Designing an antibody Fv against a NarL/FixJ family response regulator

The binder covered a largely helical surface on a DNA-binding NarL/FixJ family response regulator from Actinoplanes. This surface combined exposed arginines with nonpolar side chains and a short loop. All structures and binding outcomes were predicted from models of the complex, not measured.

Target sequence: MPASGTSDRPRLTPREHAILELLAQGFTARAMARRLGVAPATVSKHLQNVYRKLGTSDRLVTVLTAQRLRILP

Starting Fv: VH: EVKLEESGGGLVQPGGSMKLSCAASGFTFSFYRMDWVRQSPEKGLEWVAEIRSKANNYATNYAESVKGRFTISRDDSRSVVYLQMNNLKPEDTGIYYCTGMGLSYWGQGTTLTVSS VL: DIVLTQSPASLAVSLGQRATISCRASESVYKDGDDLLNWFQQKAGQPPKFLIYAASNLFSGVPARFSGSGSGTDFSLIIHPVEEDDTAVYFCQQEAKIPWTFGGGTKLEIK

Predicted starting complex, target first:
């Protein structure tokens, strides 16, 4: 039996949620990397996953989508 | 909404000890560096200490003026950062701010007064 | 330690005009592709509020009339047009080298 079908929103990992928090604040990828203590390439990978999971391709739409889905306040 | 709430300040005699706490909410606390910054009329804004995330092995750094006397720590399960302050001096007097996400967010501060 | 020197110590600016606040670092704050110089606003009785990171990037919710410029050791915060709500002390702060340090502040008054 598939585990899906009970949630109205995509499941983000904790790291992806942190990336989304920073994206909502307008941080650049390098600024996100510094706040998280990781390499910029790691940020880019997680950001690509966030875009894929939310079905978006830019910061503004991604943030608005996350707010509509109650993933962000 | 990101919230940071400091507590534990007060009046203490020189040589005394005090422990500050900062309760955090509204962000994924465990992924970010947390800092303490203090402010006094004499010295202005002065960074005190940082504690980094688990990804950076909880590494700590201190201002030279507080090394050996202050200890920063965190409890990620409770989203709290602490500052244990020992051998307090009058020059430690000030408002102590808890900060999060690389100094992006600040609490309202808690006042420490070290006076004989 | 990187010393940040702000000028002027205070200024008074008419409503709607331009305010320019300078910050000079004792050594370069350029690191890892960015000039790691931040700006903060502090109103009386409040904690500092984050305005600008990496010299010129506005933090979330900061009005577009705030801007930052500069590189290396010389930086400016520009407020244009100045509004009543901008009465505050402004601080620069660097994240290039521990210990993280702050400027001495610049008091802005609106005439």
């Amino acid at each position: 039996m598939p585990a899906s079908g009970t949630s109205d929103r995509p499941r983000l990992t904790p790291r992806e949620h942190a990336i989304l928090e920073l994206l909502a604040q307008g941080f650049t990828a390098r600024a996100m990397a510094r706040r998280l203590g990781v390499a910029p390439a790691t940020v880019s990978k997680h950001l690509q996953n966030v875009y894929r999971k939310l079905g978006t391709s830019d910061r503004l739409v991604t943030v608005l989508t996350a707010q509509r889905l109650r993933i962000l306040p | 909404e990101v919230k940071l709430e400091e507590s534990g300040g007060g009046l203490v005699q020189p040589g005394g000890s005090m422990k500050l706490s900062c309760a955090a909410s509204g962000f994924t606390f465990s992924f970010y560096r947390m800092d303490w910054v203090r402010q006094s009329p004499e010295k202005g804004l002065e960074w005190v200490a940082e504690i980094r995330s688990k990804a950076n092995n909880y590494a700590t750094n201190y201002a030279e003026s507080v090394k050996g006397r202050f200890t920063i720590s965190r409890d990620d399960s409770r989203s709290v950062v602490y500052l244990q302050m020992n051998n307090l001096k009058p020059e430690d007097t000030g408002i102590y701010y808890c900060t999060g996400m690389g100094l992006s967010y600040w609490g309202q501060g808690t006042t420490l007064t070290v006076s004989s | 330690d990187i010393v940040l020197t702000q000028s002027p110590a205070s200024l008074a600016v008419s409503l709607g005009q331009r305010a320019t606040i300078s910050c000079r670092a004792s050594e370069s704050v350029y690191k890892d592709g960015d000039d790691l110089l931040n700006w903060f606003q502090q109103k009386a009785g409040q904690p500092p509020k984050f305005l600008i990171y990496a010299a010129s990037n506005l933090f979330s919710g900061v009005p577009a009339r705030f801007s930052g410029s500069g590189s290396g050791t010389d930086f400016s915060l520009i407020i244009h047009p100045v509004e009543e709500d901008d009465t505050a002390v402004y601080f620069c702060q660097q994240e290039a080298k521990i210990p993280w340090t702050f400027g001495g502040g610049t008091k802005l008054e609106i005439k």

Numbering runs sequentially along each chain rather than following an antibody scheme. The starting Fv was the first working design.

Candidate 1. Heavy-chain F31W was paired with light-chain L36I. In CDR-H1, Phe31 had packed against target Pro14, Arg15 and Ala18, while in CDR-L1, Leu36 had touched target Arg34. The variant was predicted to bind less favorably than the working design and was dropped. Both replacements kept the same partners, and neighboring residues gained contacts, so the contacts did not explain the decline.

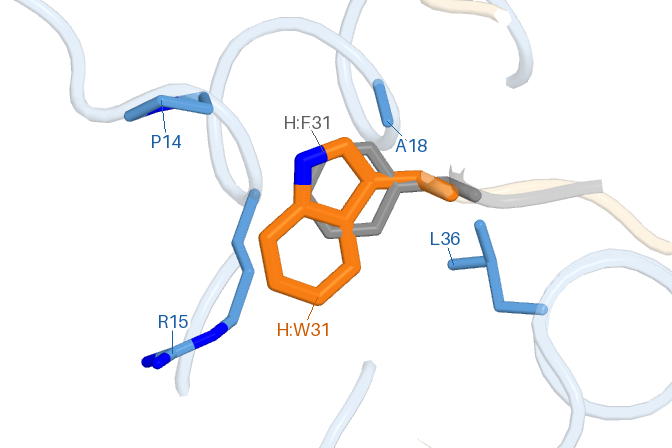
Heavy-chain F31W near target Pro14, Arg15 and Ala18, with the old side chain gray, the new one orange and target residues blue. Throughout, dashed lines are the polar contacts of just the one model drawn; the description keeps to bonds found in a majority of the models.

Candidate 2. Heavy-chain S104T altered a CDR-H3 serine that had only grazed target Phe27 and Arg35. With this change, binding was predicted to go up, and the candidate became the working design. Thr104 formed a hydrogen bond to Arg35, perhaps because its extra methyl group helped orient the hydroxyl. The gain came even though heavy-chain Thr28 lost its hydrogen bonds to target Glu21, and heavy-chain Tyr32 its bond to the backbone of target Ala18.

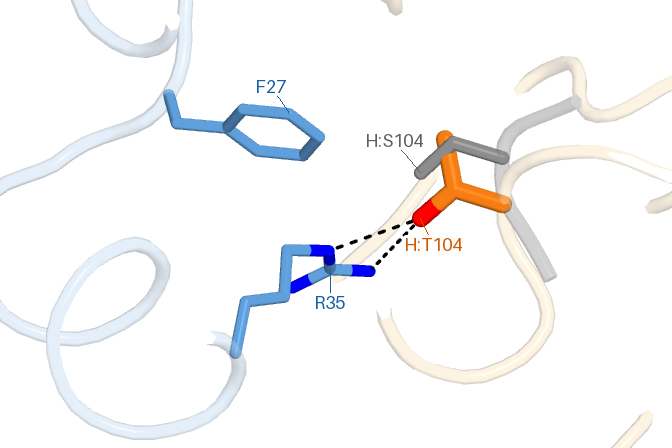
Heavy-chain S104T beside target Phe27 and Arg35.

Candidate 3. Heavy-chain M101I and G102M changed adjacent CDR-H3 positions. Met101 had made a backbone hydrogen bond to target Arg35, whereas Gly102 had no lasting contact. The pair was expected to improve binding and was carried forward. Ile101 packed against Arg35, Met102 lay against target Arg34 and Arg35, and light-chain Lys31 gained a backbone hydrogen bond to Arg34. Covering the hydrocarbon stems of these arginines probably helped, although neither change was tested alone.

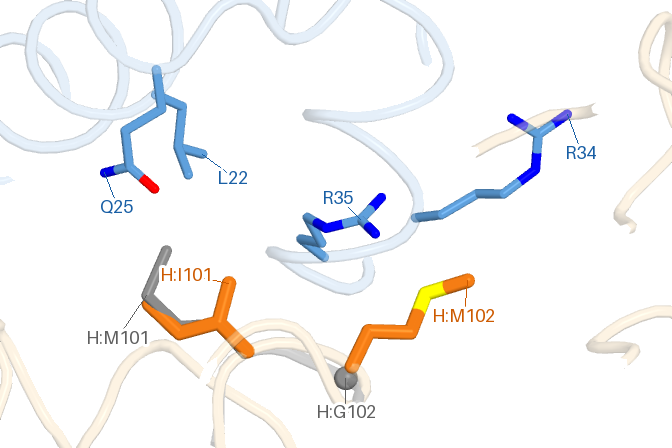
Heavy-chain M101I and G102M with target Leu22, Gln25, Arg34 and Arg35.

Candidate 4. Heavy-chain T28S, F31E and Y32F all lay in CDR-H1. Thr28 now had no steady contact, Phe31 touched target Pro14, Arg15 and Ala18, and Tyr32 touched target Leu22, Arg35 and Leu36. The modeled hold on the target tightened, and all three changes entered the working design. Ser28 packed on Ala18 and restored hydrogen bonding to target Glu21. Glu31 still touched Pro14 and Ala18 but formed a salt bridge with Arg15, while Phe32 added Ala18 to the old ring's partners. Better matching of polar and nonpolar groups plausibly outweighed the contacts with target Gln25 lost elsewhere, but the credit belonged to the set.

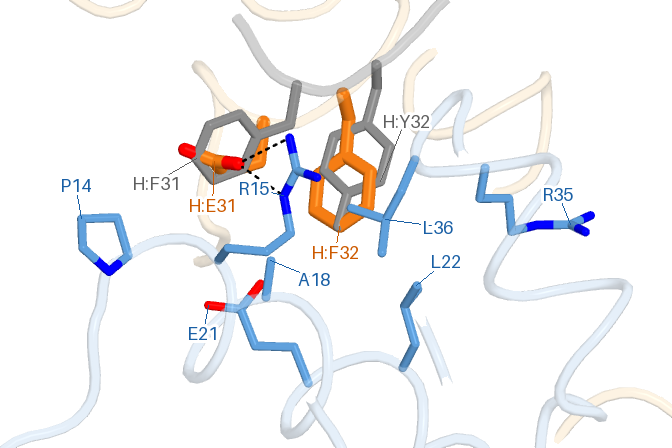
Heavy-chain F31E and Y32F facing target Pro14, Arg15, Ala18, Leu22, Arg35 and Leu36.

Candidate 5. Heavy-chain Y105L replaced a tyrosine at the end of CDR-H3 that by now barely reached target Gln25. Predicted affinity fell sharply, and the change was rejected. No reliable binding arrangement emerged. So slight a contact could not explain the loss; the ring may instead have supported the loop or the pairing of the two chains.

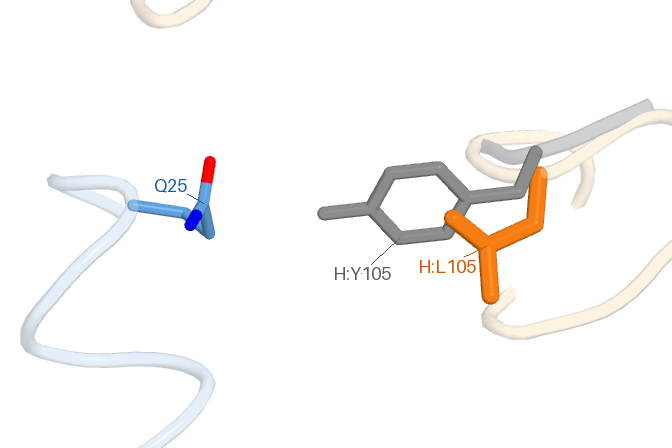
Heavy-chain Y105L near target Gln25, overlaid on the working design's pose.

Candidate 6. Heavy-chain S28L and I101F were combined with light-chain F59Y. Ser28 had touched target Ala18 and hydrogen-bonded to Glu21, Ile101 had engaged target Arg35, and Phe59 in CDR-L2 had rested on target Phe27. The computed verdict was much worse binding, so the working design stood. Leu28, which lacks a hydroxyl, lost the Glu21 bonds and met target Pro14 and His17 instead. Phe101 kept its backbone bond to Arg35 but packed on target Leu22, while heavy-chain Phe32 and Thr104 lost their Arg35 contacts. These losses apparently outweighed new hydrogen bonds from Tyr59 and heavy-chain Tyr105 to target Gln25.

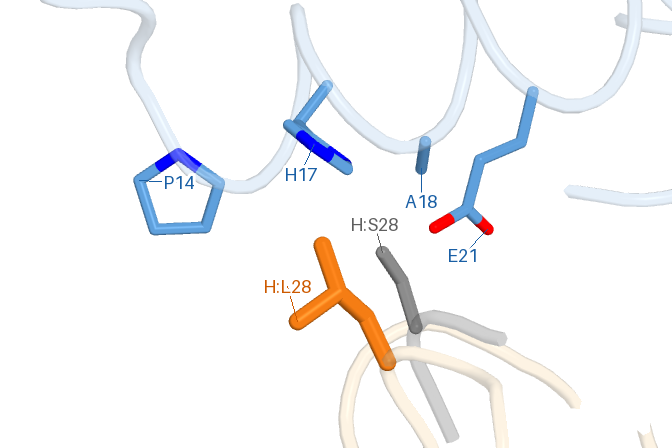
Heavy-chain S28L with target Pro14, His17, Ala18 and Glu21.

Candidate 7. Heavy-chain S53N accompanied light-chain D34N. Ser53 in CDR-H2 had brushed target Leu36, and Asp34 in CDR-L1 had formed salt bridges with target Arg30 and Arg34. The variant was predicted to bind far less favorably and was discarded. The model could not place it with confidence. Asparagine resembles aspartate but lacks its charge, making lost salt bridges a likely cause, though S53N may have contributed.

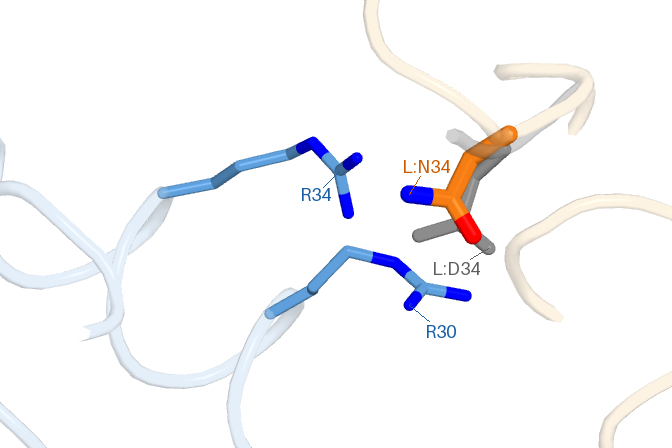
Light-chain D34N near target Arg30 and Arg34, overlaid on the working design's pose.

Candidate 8. Both G33E and Y53I altered the light chain. Gly33 had made a backbone hydrogen bond to target Arg30. Framework Tyr53 had hydrogen-bonded to the backbone of target Gly26 and Thr28 and packed on Phe27 and Ala31. With these changes, binding was predicted to drop steeply, and neither was kept. Glu33 gained a salt bridge with Arg30, but Ile53 retained only Phe27, and light-chain Phe50 lost contact with that ring. The new charge pair probably could not make up for the tyrosine's reach and hydroxyl.

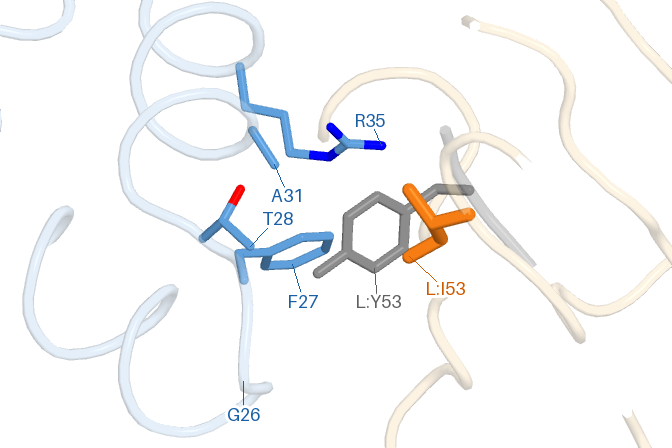
Light-chain Y53I with target Gly26, Phe27, Thr28 and Ala31.

Candidate 9. Heavy-chain Y105N and light-chain Y53R replaced the tyrosine skimming target Gln25 and the one bonded to the target's Gly26–Thr28 loop. Together they were expected to weaken binding greatly and were set aside. The modeled pose was too uncertain to assign contacts. Either change could have been responsible, since each removed a ring that may have organized its surroundings.

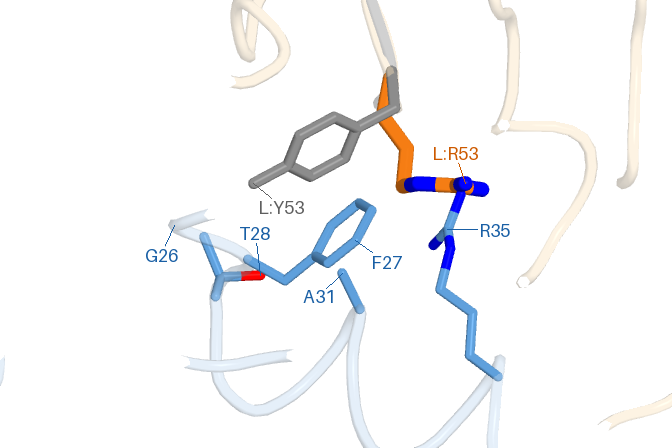
Light-chain Y53R near target Gly26, Phe27, Thr28 and Ala31, overlaid on the working design's pose.

Candidate 10. Light-chain D34M changed only the aspartate paired with target Arg30 and Arg34. The predicted hold became much looser, so Asp34 stayed. No dependable pose was found. Methionine can pack against arginine but cannot balance its charge. This result and the earlier asparagine variant both suggested that the site needed a carboxylate.

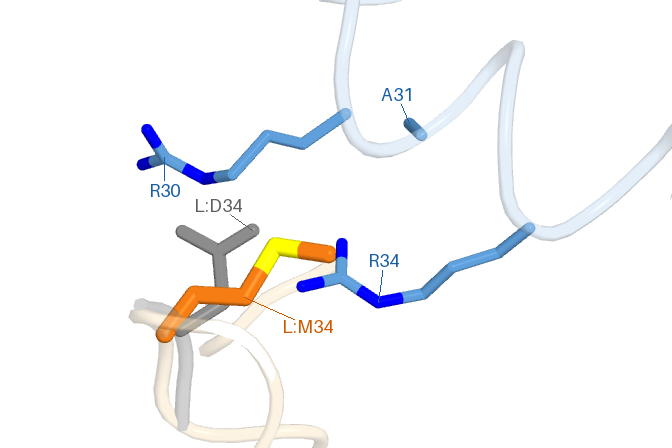
Light-chain D34M near target Arg30, Ala31 and Arg34, overlaid on the working design's pose.

Candidate 11. Heavy-chain F27W was joined by light-chain K31G and Y53L. Heavy-chain Phe27 had scarcely touched target Glu21, Lys31 had made a backbone hydrogen bond to target Arg34, and Tyr53 had engaged the target's Gly26–Thr28 loop. Computed affinity fell far below that of the working design, which was retained. The complex had no well-defined arrangement. Leucine could not reproduce the tyrosine's hydrogen bonds, but a bulkier tryptophan or a more flexible glycine might also have disturbed the binder's loops.

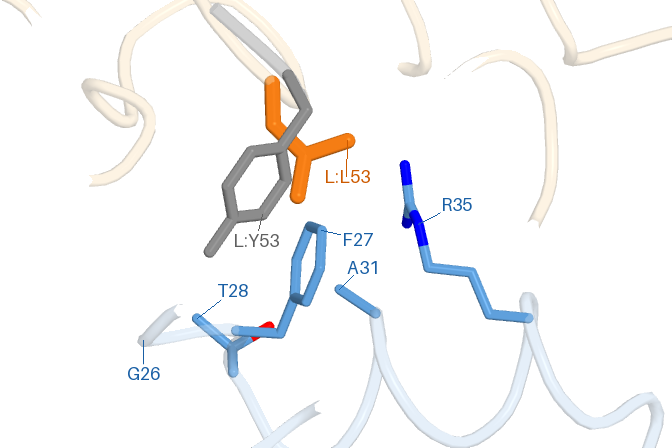
Light-chain Y53L near target Gly26, Phe27, Thr28 and Ala31, overlaid on the working design's pose.

Candidate 12. Heavy-chain T104R was paired with light-chain S60Y. Thr104 had hydrogen-bonded to target Arg35, and Ser60 in CDR-L2 had touched target Gln25. Binding was predicted to worsen markedly, and the pair was rejected. Its placement on the target remained unresolved. Arg104 might have repelled Arg35, and either larger side chain could have crowded the interface.

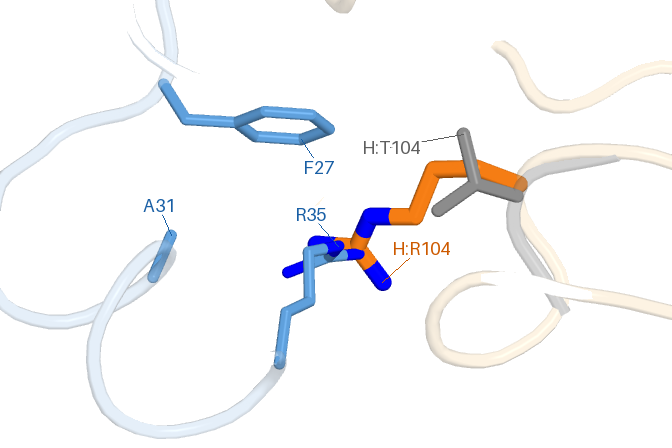
Heavy-chain T104R near target Phe27, Ala31 and Arg35, overlaid on the working design's pose.

Candidate 13. Heavy-chain R33D came with light-chain Y53R. Arg33 in CDR-H1 had only grazed target Arg35, while Tyr53 had contacted the target's Gly26–Thr28 loop and Ala31. This variant was computed to bind much less favorably and was dropped. No trustworthy pose resulted, even though aspartate might seem suited to a site near arginine. Loss of the tyrosine was a plausible cause, but the charge reversal could not be judged separately.

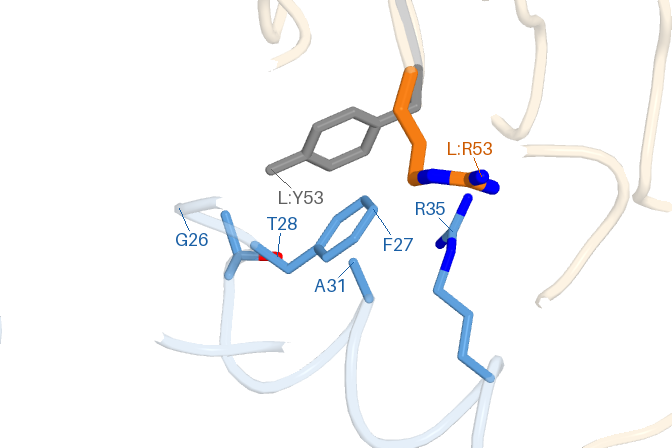
Light-chain Y53R beside target Gly26, Phe27, Thr28 and Ala31, overlaid on the working design's pose.

Candidate 14. Heavy-chain F27V shrank a CDR-H1 residue that had barely met target Glu21. With valine there, binding was predicted to go down, and phenylalanine was kept. Val27 made the same marginal contact, leaving the decline unexplained at the interface. The original ring may have fitted the binder's interior and braced the loop.

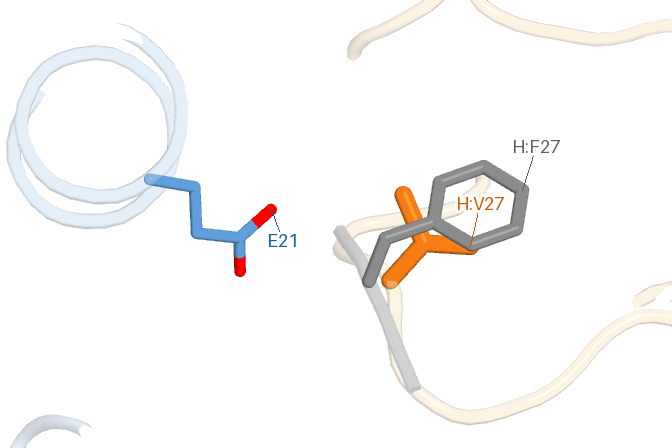
Heavy-chain F27V beside target Glu21.

Candidate 15. Heavy-chain N56A was combined with heavy-chain I101F. Asn56 in CDR-H2 had packed on target Gly37 and hydrogen-bonded to its backbone, and Ile101 had engaged target Arg35. The pair was expected to weaken binding substantially and was not adopted. Ala56 made no steady contact, and Phe101 again kept its backbone bond while shifting its packing to target Leu22. Heavy-chain Thr104 and Tyr105 gained contacts, but heavy-chain Ser28 lost target Ala18. Losing the Gly37 bond, reduced packing on Arg35, or both may have been responsible.

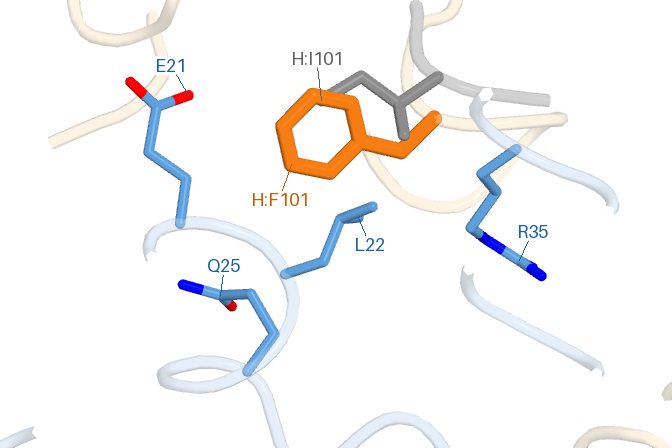
Heavy-chain I101F with target Glu21, Leu22, Gln25 and Arg35.

Candidate 4 was therefore the best design, carrying heavy-chain T28S, F31E, Y32F, M101I, G102M and S104T with an unchanged light chain. It was predicted to bind far better than the starting Fv, with a confidently modeled interface.

Final Fv: VH: EVKLEESGGGLVQPGGSMKLSCAASGFSFSEFRMDWVRQSPEKGLEWVAEIRSKANNYATNYAESVKGRFTISRDDSRSVVYLQMNNLKPEDTGIYYCTGIMLTYWGQGTTLTVSS VL: DIVLTQSPASLAVSLGQRATISCRASESVYKDGDDLLNWFQQKAGQPPKFLIYAASNLFSGVPARFSGSGSGTDFSLIIHPVEEDDTAVYFCQQEAKIPWTFGGGTKLEIK

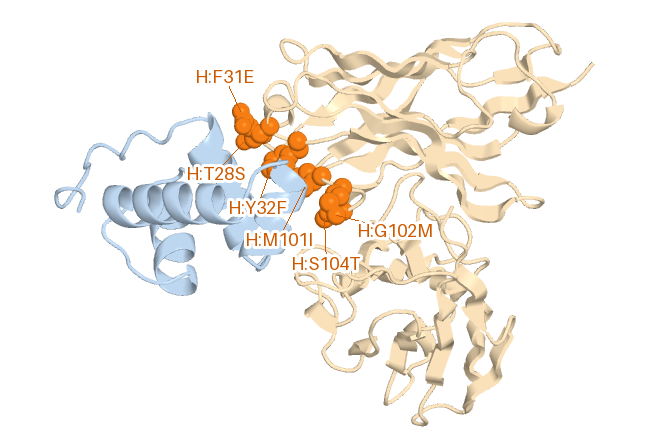
The final complex, with the target pale blue, the binder pale orange and side chains that differ from the start shown as orange spheres.

The predictions favored a binder that met the target's arginines with both charge and packing. Light-chain Asp34 paired with target Arg30 and Arg34, and heavy-chain Glu31 with target Arg15. Around target Arg35, the preferred heavy-chain arrangement was nonpolar Phe32, Ile101 and Met102 plus the hydroxyl of Thr104. Polar groups anchored the edges: heavy-chain Ser28 at target Glu21, heavy-chain Asn56 at target Gly37, and aromatic light-chain Tyr53 at the target's Gly26–Thr28 loop.

The clearest changes to avoid were removing the charge of light-chain Asp34 and replacing the rings of heavy-chain Phe27 and Tyr105 with aliphatic groups, even though those rings barely touched the target. Replacing light-chain Tyr53 or putting phenylalanine at heavy-chain position 101 was also disfavored, though only ever tested alongside other changes.